# A minibinder at the surface of an ACT domain-containing protein

Our starting design is a 92-residue minibinder, modelled with its first two helices lying against an ACT domain-containing protein from Thermodesulfobacteriota. The target sequence may represent just one domain of that protein.

Target: MLIKISQCCKPVPGDEVIGFITTGVGISVHKATCPSLLATDPIRWVEVNWSGDIQGRHRTELFLRAEDRKNLLADISSLISSDDADVVEFSSRTTAENIAEFRVVLEITDRDHLQKLLVHLQQMPDMIEVRRR

Starting design: SNAHKEAKAMIKVLLRKIKDDILVAKRLIKKKGKKPLLVARKIFRQIRRDARKIKRYVKKGRLSKKERKRTIRRLRRFLRIVRRLKRIVDNA

Computed backbone of the complex, before any changes:
């Protein structure tokens, strides 16, 4: 039996979680509030807990919206690094109204580490929105 | 101060998360059944954890007396909703 952290919500230690029985003998671990999980048939939901049995790196996905400006990307990257988080994936686009949008996948320690990072990102000048997916 | 600003920002984030989590719990309660209600109980646990964190930031965040009272009043209102929802789940 394999217990893996789901890719859709990527729960981290400190999140309340529920398992979803996949076909075969696997269980995917979701946040209790995960929209993808909540759209599934509840008969497949099983209790799981944070233990040594849950496998996967502690990754989280962030969505950022900010007023675009010179050095915005560099400032975001520097802040993430100074908060001891590692960038795994990063993509960006600029919308028609000079708004930059970023999708960032990070490696973090736990929920408290993530929450502090989110607050620091939100406090950046020109930052409009910081969301955990 | 930076500690004051960080505390206010964290409290804002946590209060918003509690509000969103209450909405998810309400949807699960409407689904009914043992497993949706189990998940609703897990969400109540998450909310209680976040509420304790808000209280710690209120104590440590050097908020004004007025800011502390307002934050605790808002939190108490959310927790009253959670208690009502928990009673519904427990009686189902």
């Amino acid at each position: 039996m394999l217990i893996k952290i789901s890719q859709c919500c990527k729960p981290v230690p400190g999140d309340e979680v529920i398992g979803f029985i996949t076909t075969g003998v696997g269980i995917s671990v979701h946040k209790a509030t995960c929209p993808s999980l909540l759209a599934t048939d509840p008969i497949r939901w099983v209790e799981v807990n944070w233990s040594g049995d849950i496998q996967g790196r502690h990754r989280t996905e962030l969505f950022l919206r900010a007023e675009d400006r010179k050095n915005l990307l560099a400032d975001i990257s520097s802040l993430i690094s100074s908060d001891d988080a590692d960038v795994v994936e990063f993509s960006s686009r600029t919308t028609a109204e000079n708004i930059a949008e970023f999708r960032v996948v990070l490696e973090i320690t736990d929920r408290d580490h993530l929450q502090k990072l989110l607050v620091h990102l939100q406090q950046m000048p020109d930052m409009i929105e910081v969301r955990r997916r | 101060s930076n500690a004051h600003k960080e505390a206010k920002a964290m409290i804002k984030v946590l209060l918003r998360k509690i509000k969103d989590d209450i909405l998810v719990a309400k949807r699960l309660i409407k689904k009914k059944g043992k497993k949706p209600l189990l998940v609703a109980r897990k969400i109540f646990r998450q909310i209680r954890r976040d509420a304790r964190k808000i209280k710690r930031y209120v104590k440590k965040g050097r908020l004004s007396k007025k800011e502390r009272k307002r934050t605790i009043r808002r939190l108490r209102r959310f927790l009253r909703i959670v208690r009502r929802l928990k009673r519904i789940v427990d009686n189902a």

Nothing here is measured: the structures are predicted, and each outcome comes from comparing computed interfaces.

Helix 1 of the binder runs from target residues Q115, V119 and Q123 across to T33, L38 and W45. Helix 2 covers a largely nonpolar patch around target I18, A32 and W45, follows the loop holding G14 and E16, and reaches R111 and D112. Each step makes one replacement in the incumbent, the best design so far.

## Around target E47, T33 and E16

We begin with L38->G in the binder's second helix, and computed binding drops sharply. The leucine rests against target E47, whereas glycine has no lasting contact. Binder Q46 picks up a contact with target R111, which evidently does not compensate. Glycine also makes a backbone more flexible, so the cost may come from a less stable helix as well as lost packing.

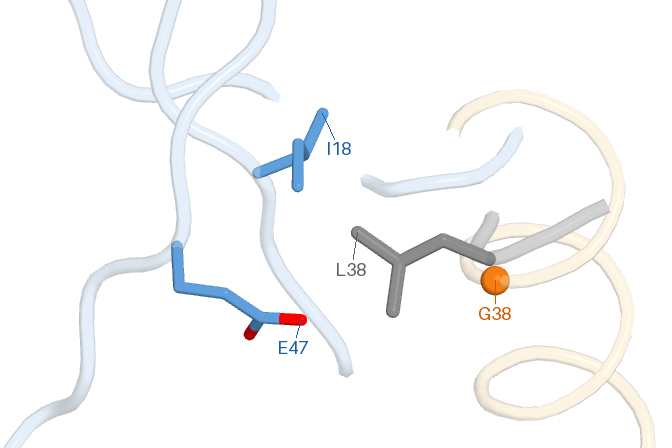
Binder L38->G beside target I18 and E47, with the old side chain in gray, the new one in orange and target residues in blue. Each close-up shows one of several predicted models, with close polar atoms joined by dashes; some don't hold up in repeat predictions, and the text doesn't count them.

Next, D21->P in helix 1 is predicted to be very harmful. The aspartate only grazes target T33, yet the proline variant cannot be placed on the target with confidence. Proline lacks the backbone hydrogen that helical hydrogen bonds need, so a distorted helix is a plausible cause.

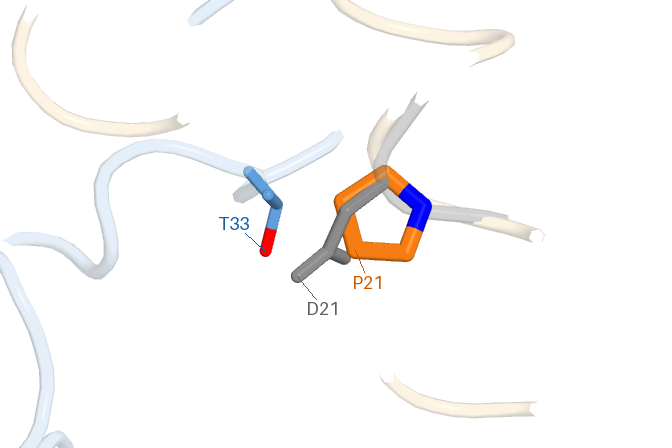
D21->P near target T33, with the variant laid onto the earlier design's pose.

With K42->R, predicted affinity is lower. The lysine lies along target V17 and I18, hydrogen-bonds to the V17 backbone and forms a salt bridge with E47. Arginine keeps the hydrogen bond but gives up the packing and pairs with target E16 instead. Helix 1 gains contacts with target Q122 and E129, while helix 2 loses packing against A32, T33 and E47. Even a replacement that conserves charge can rearrange an interface.

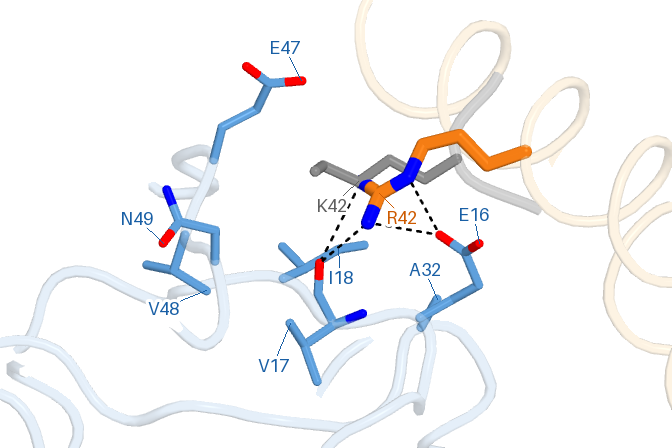
K42->R among target residues including E16, V17, I18 and E47.

The replacement K31->D decreases predicted affinity. In helix 1, this lysine donates a hydrogen bond to the backbone of target L38. Aspartate finds no stable partner, probably because it is shorter and cannot donate that bond.

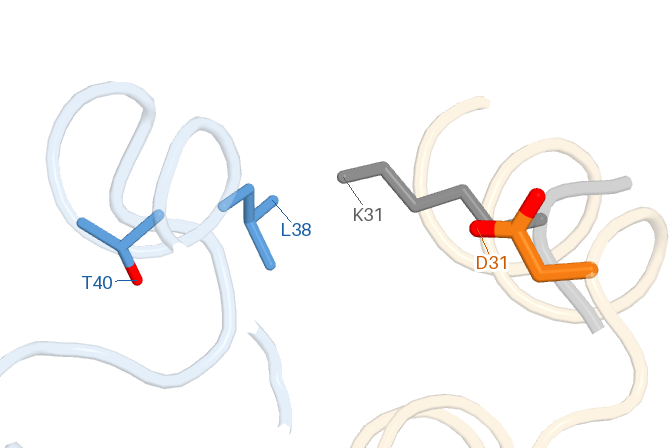
K31->D beside target L38 and T40.

Back on helix 2, R45->V is predicted to be harmful. Arginine both leans against target E16 and forms a salt bridge with it. Valine still touches E16 but has no charge to offer, and binder V24 loses its contact with target T33. This suggests that the charge pairing adds something beyond contact alone.

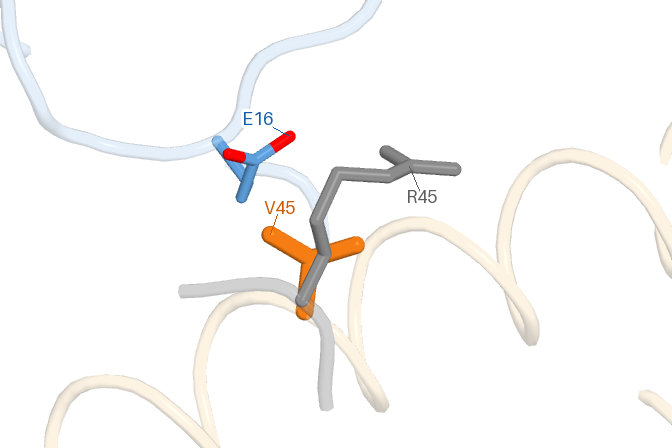
R45->V next to target E16.

## Target Q123 and the patch around A32

Near the binder's amino terminus, K5->L is predicted to be harmless, with computed binding about the same. Position 5 goes from a backbone hydrogen bond with target Q123 to a glancing contact, so the lysine appears to contribute little. The incumbent stays.

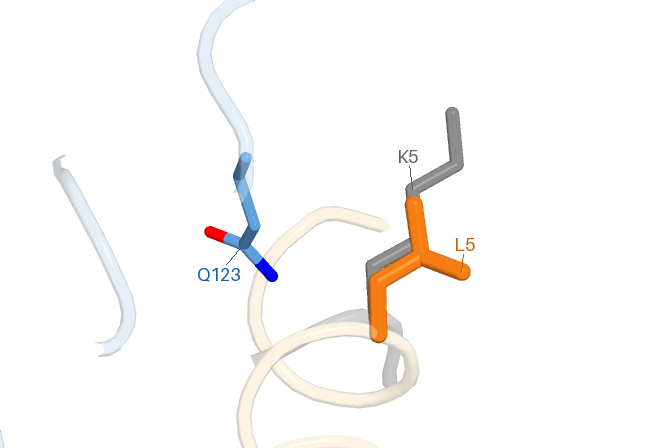
K5->L next to target Q123.

Now take V24->L: predicted affinity is much lower. Valine sits against target T33, and leucine keeps that contact while also reaching target L38. The contacts alone do not explain the loss, though the larger side chain may fit poorly.

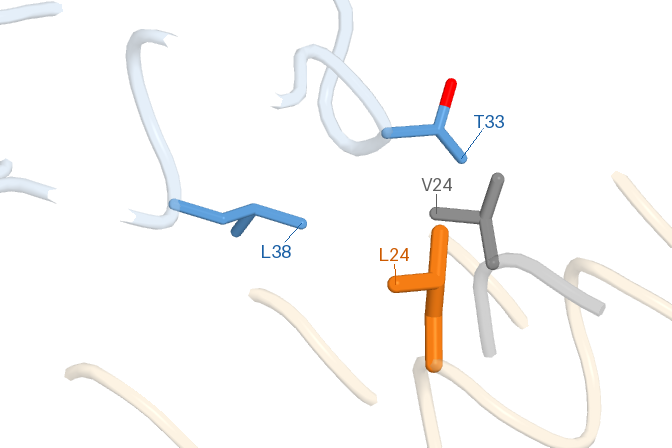
V24->L with target T33 and L38.

Computed binding goes down steeply with V39->A. This helix 2 valine nestles against target I18, A32 and W45. With alanine, the binder adopts a different pose, in which position 39 merely brushes target N49 and S51. The valine's branched, nonpolar side chain probably helps anchor the original arrangement.

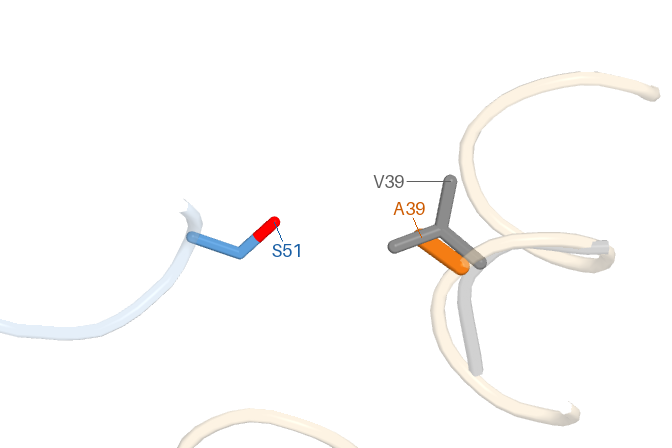
V39->A near target S51, with the old binder laid onto the new pose.

## The target helix from R111 to Q123 and its surroundings

The step D50->Y is predicted to be strongly harmful. Aspartate forms a salt bridge with target R111, while the tyrosine variant has no reliable placement. Lost charge, added bulk or both could be responsible.

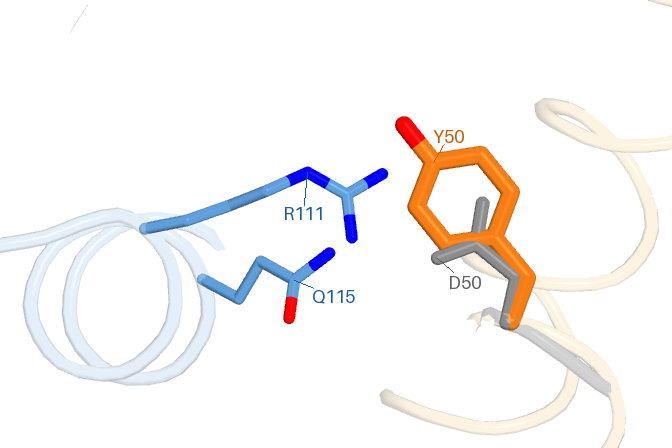
D50->Y near target R111 and Q115, with the variant laid onto the earlier design's pose.

With E6->G, predicted affinity decreases greatly. The glutamate only skims target K116, V119, H120 and Q123, but with glycine the binder's position becomes uncertain. Such light contacts hardly account for this, and glycine may instead be loosening the start of helix 1.

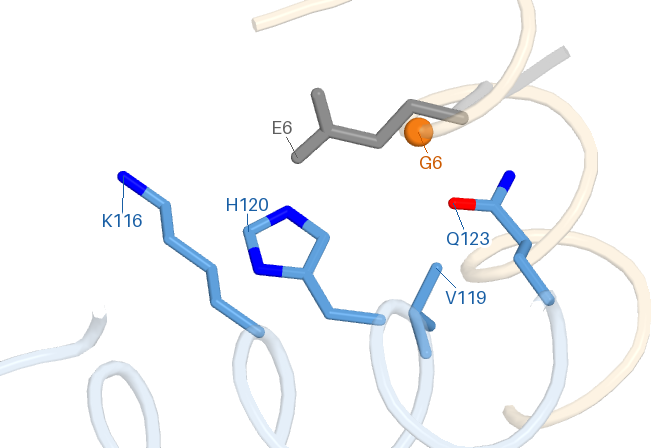
E6->G near target K116, V119, H120 and Q123, with the variant laid onto the earlier design's pose.

One turn along, M10->Y sends computed binding far down. Methionine fits against target Q115 and V119, and with tyrosine the prediction settles on no trustworthy arrangement. A flexible side chain may suit this spot better than a rigid ring with a polar tip.

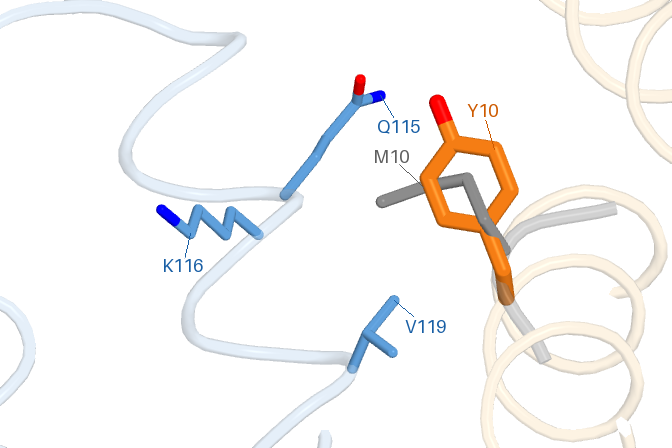
M10->Y with target Q115, K116 and V119.

For Q46->K, on helix 2, predicted affinity is far lower. Glutamine hydrogen-bonds to the backbone of target G14 and E16 and rests against E16. Lysine loses these contacts and puts a positive charge near target R111. Binder K42 also loses its hold on target V17 and E47, so repulsion and a disturbed polar network probably both contribute.

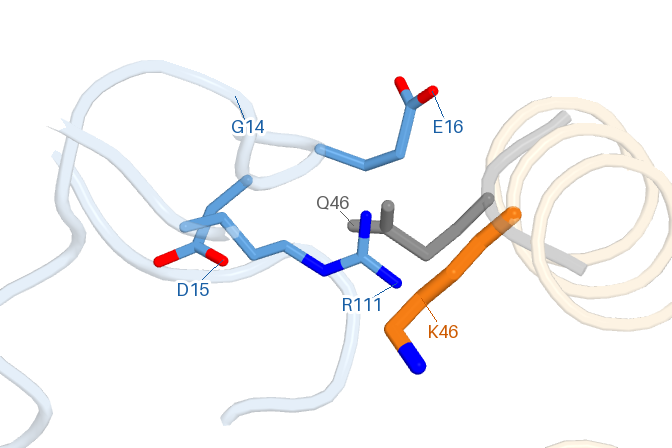
Q46->K with target G14, D15, E16 and R111.

On helix 1, V13->I is predicted to be helpful. Valine makes no consistent contact, whereas isoleucine, larger by one carbon, reaches target L118 and V119. Binder Q46 also gains contact with target R111. The likely benefit is that a nonpolar side chain now fills a gap over a nonpolar surface. This design becomes the incumbent.

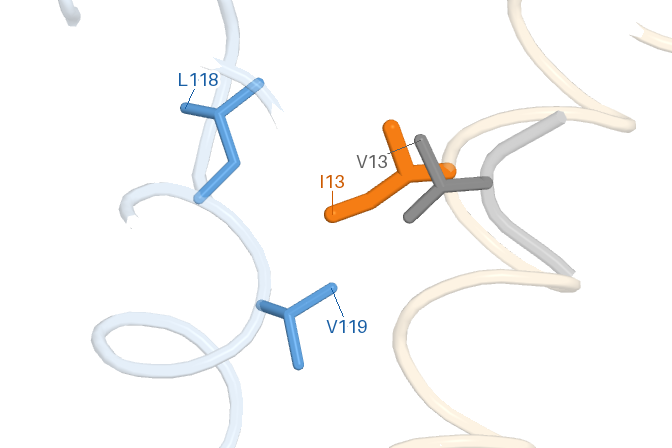
V13->I with target L118 and V119.

## From target T33 to R111

With I13 in place, V24->F lowers predicted affinity greatly. The binder shifts to another pose, with phenylalanine against target S51 where valine had met T33. Both leucine and phenylalanine fare badly here, which suggests there is little spare room beside T33.

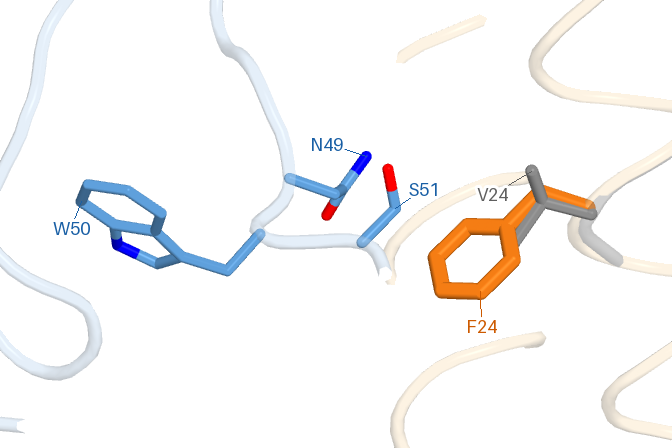
V24->F near target N49, W50 and S51, with the old binder laid onto the new pose.

With K17->E, computed binding goes up. The helix 1 lysine holds a positive charge close to target R111. Glutamate forms a salt bridge with that arginine and a hydrogen bond with target Q115, apparently turning repulsion into attraction. The incumbent now carries I13 and E17.

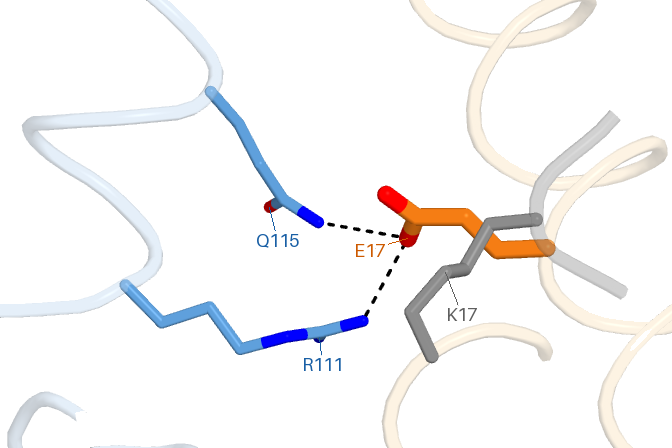
K17->E with target R111 and Q115.

At the same position, E17->F increases predicted affinity again. The salt bridge and hydrogen bond disappear, phenylalanine makes only light contact with target R111, Q115 and L118, and binder K35 loses its packing against target I43. These contacts do not explain the gain over glutamate. Both replacements do remove the original positive charge, which may matter more than forming a salt bridge. We carry F17 forward with I13.

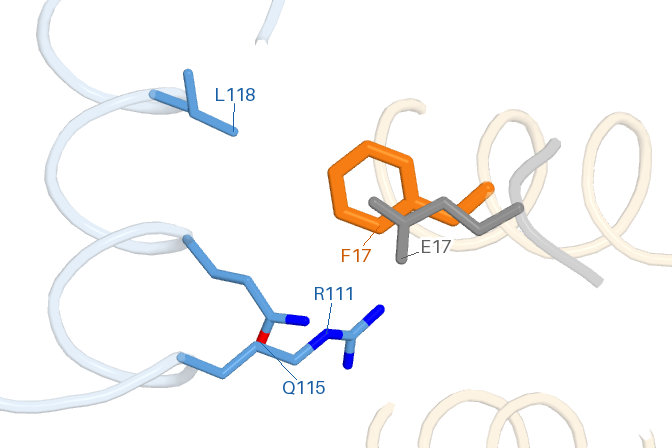
E17->F with target R111, Q115 and L118.

In this new background, Q46->K is once more predicted to be very harmful. Glutamine's hydrogen bonds to the target G14 and E16 backbone, and its packing against E16 and R111, give way to a positive charge beside R111. Binder R49 now sits near that arginine too. Binder K42 loses its hydrogen bond to target V17, and binder I43 loses contact with target A32. The changes on helix 1 do not appear to make lysine tolerable here, and Q46 stays.

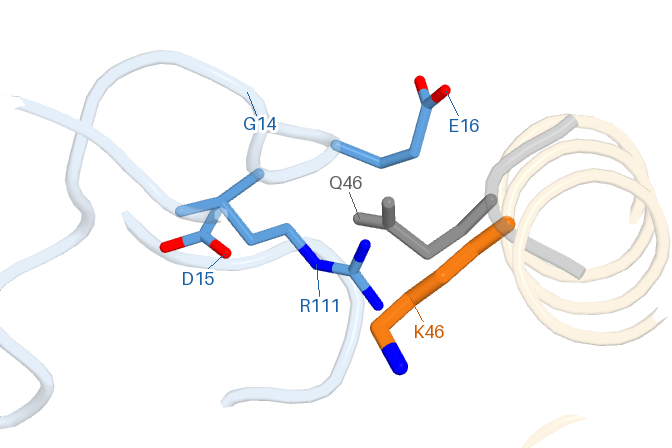
Q46->K beside target G14, D15, E16 and R111.

## The whole interface

The best design overall carries V13->I and K17->F, the latter reached by way of glutamate. Its predicted affinity is much higher than that of the starting design, and its interface is modelled with confidence.

Final design: SNAHKEAKAMIKILLRFIKDDILVAKRLIKKKGKKPLLVARKIFRQIRRDARKIKRYVKKGRLSKKERKRTIRRLRRFLRIVRRLKRIVDNA

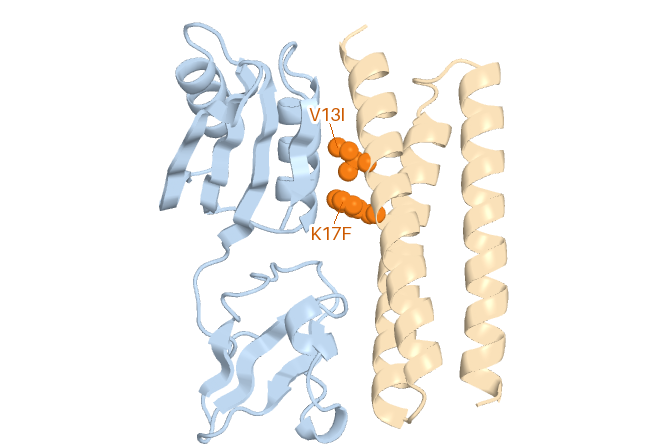
The final complex, with the target in pale blue, the binder in pale orange and the side chains that differ from the start as orange spheres.

So what does this target want from a binder? On helix 1, the predictions favor nonpolar side chains of suitable size: methionine at 10 against target Q115 and V119, isoleucine at 13 against L118 and V119, and a compact valine at 24 against T33. At binder position 17 they prefer phenylalanine, then glutamate, over lysine. They also favor keeping binder K31 for its hydrogen bond to the target backbone, while position 5 accepts either lysine or leucine.

On helix 2, they favor leucine at 38 against target E47 and valine at 39 on the patch formed by target I18, A32 and W45. The polar positions need matched partners: lysine at 42 for target V17 and E47, arginine at 45 for target E16, glutamine at 46 for the target's loop backbone, and aspartate at 50 for target R111.

The predictions argue against lysine at binder positions 17 and 46, close to target R111, and against glycine or proline at the helical positions tried, even where direct contact is slight. They also disfavor tyrosine at 10 or 50, a larger side chain at 24 and a smaller one at 39.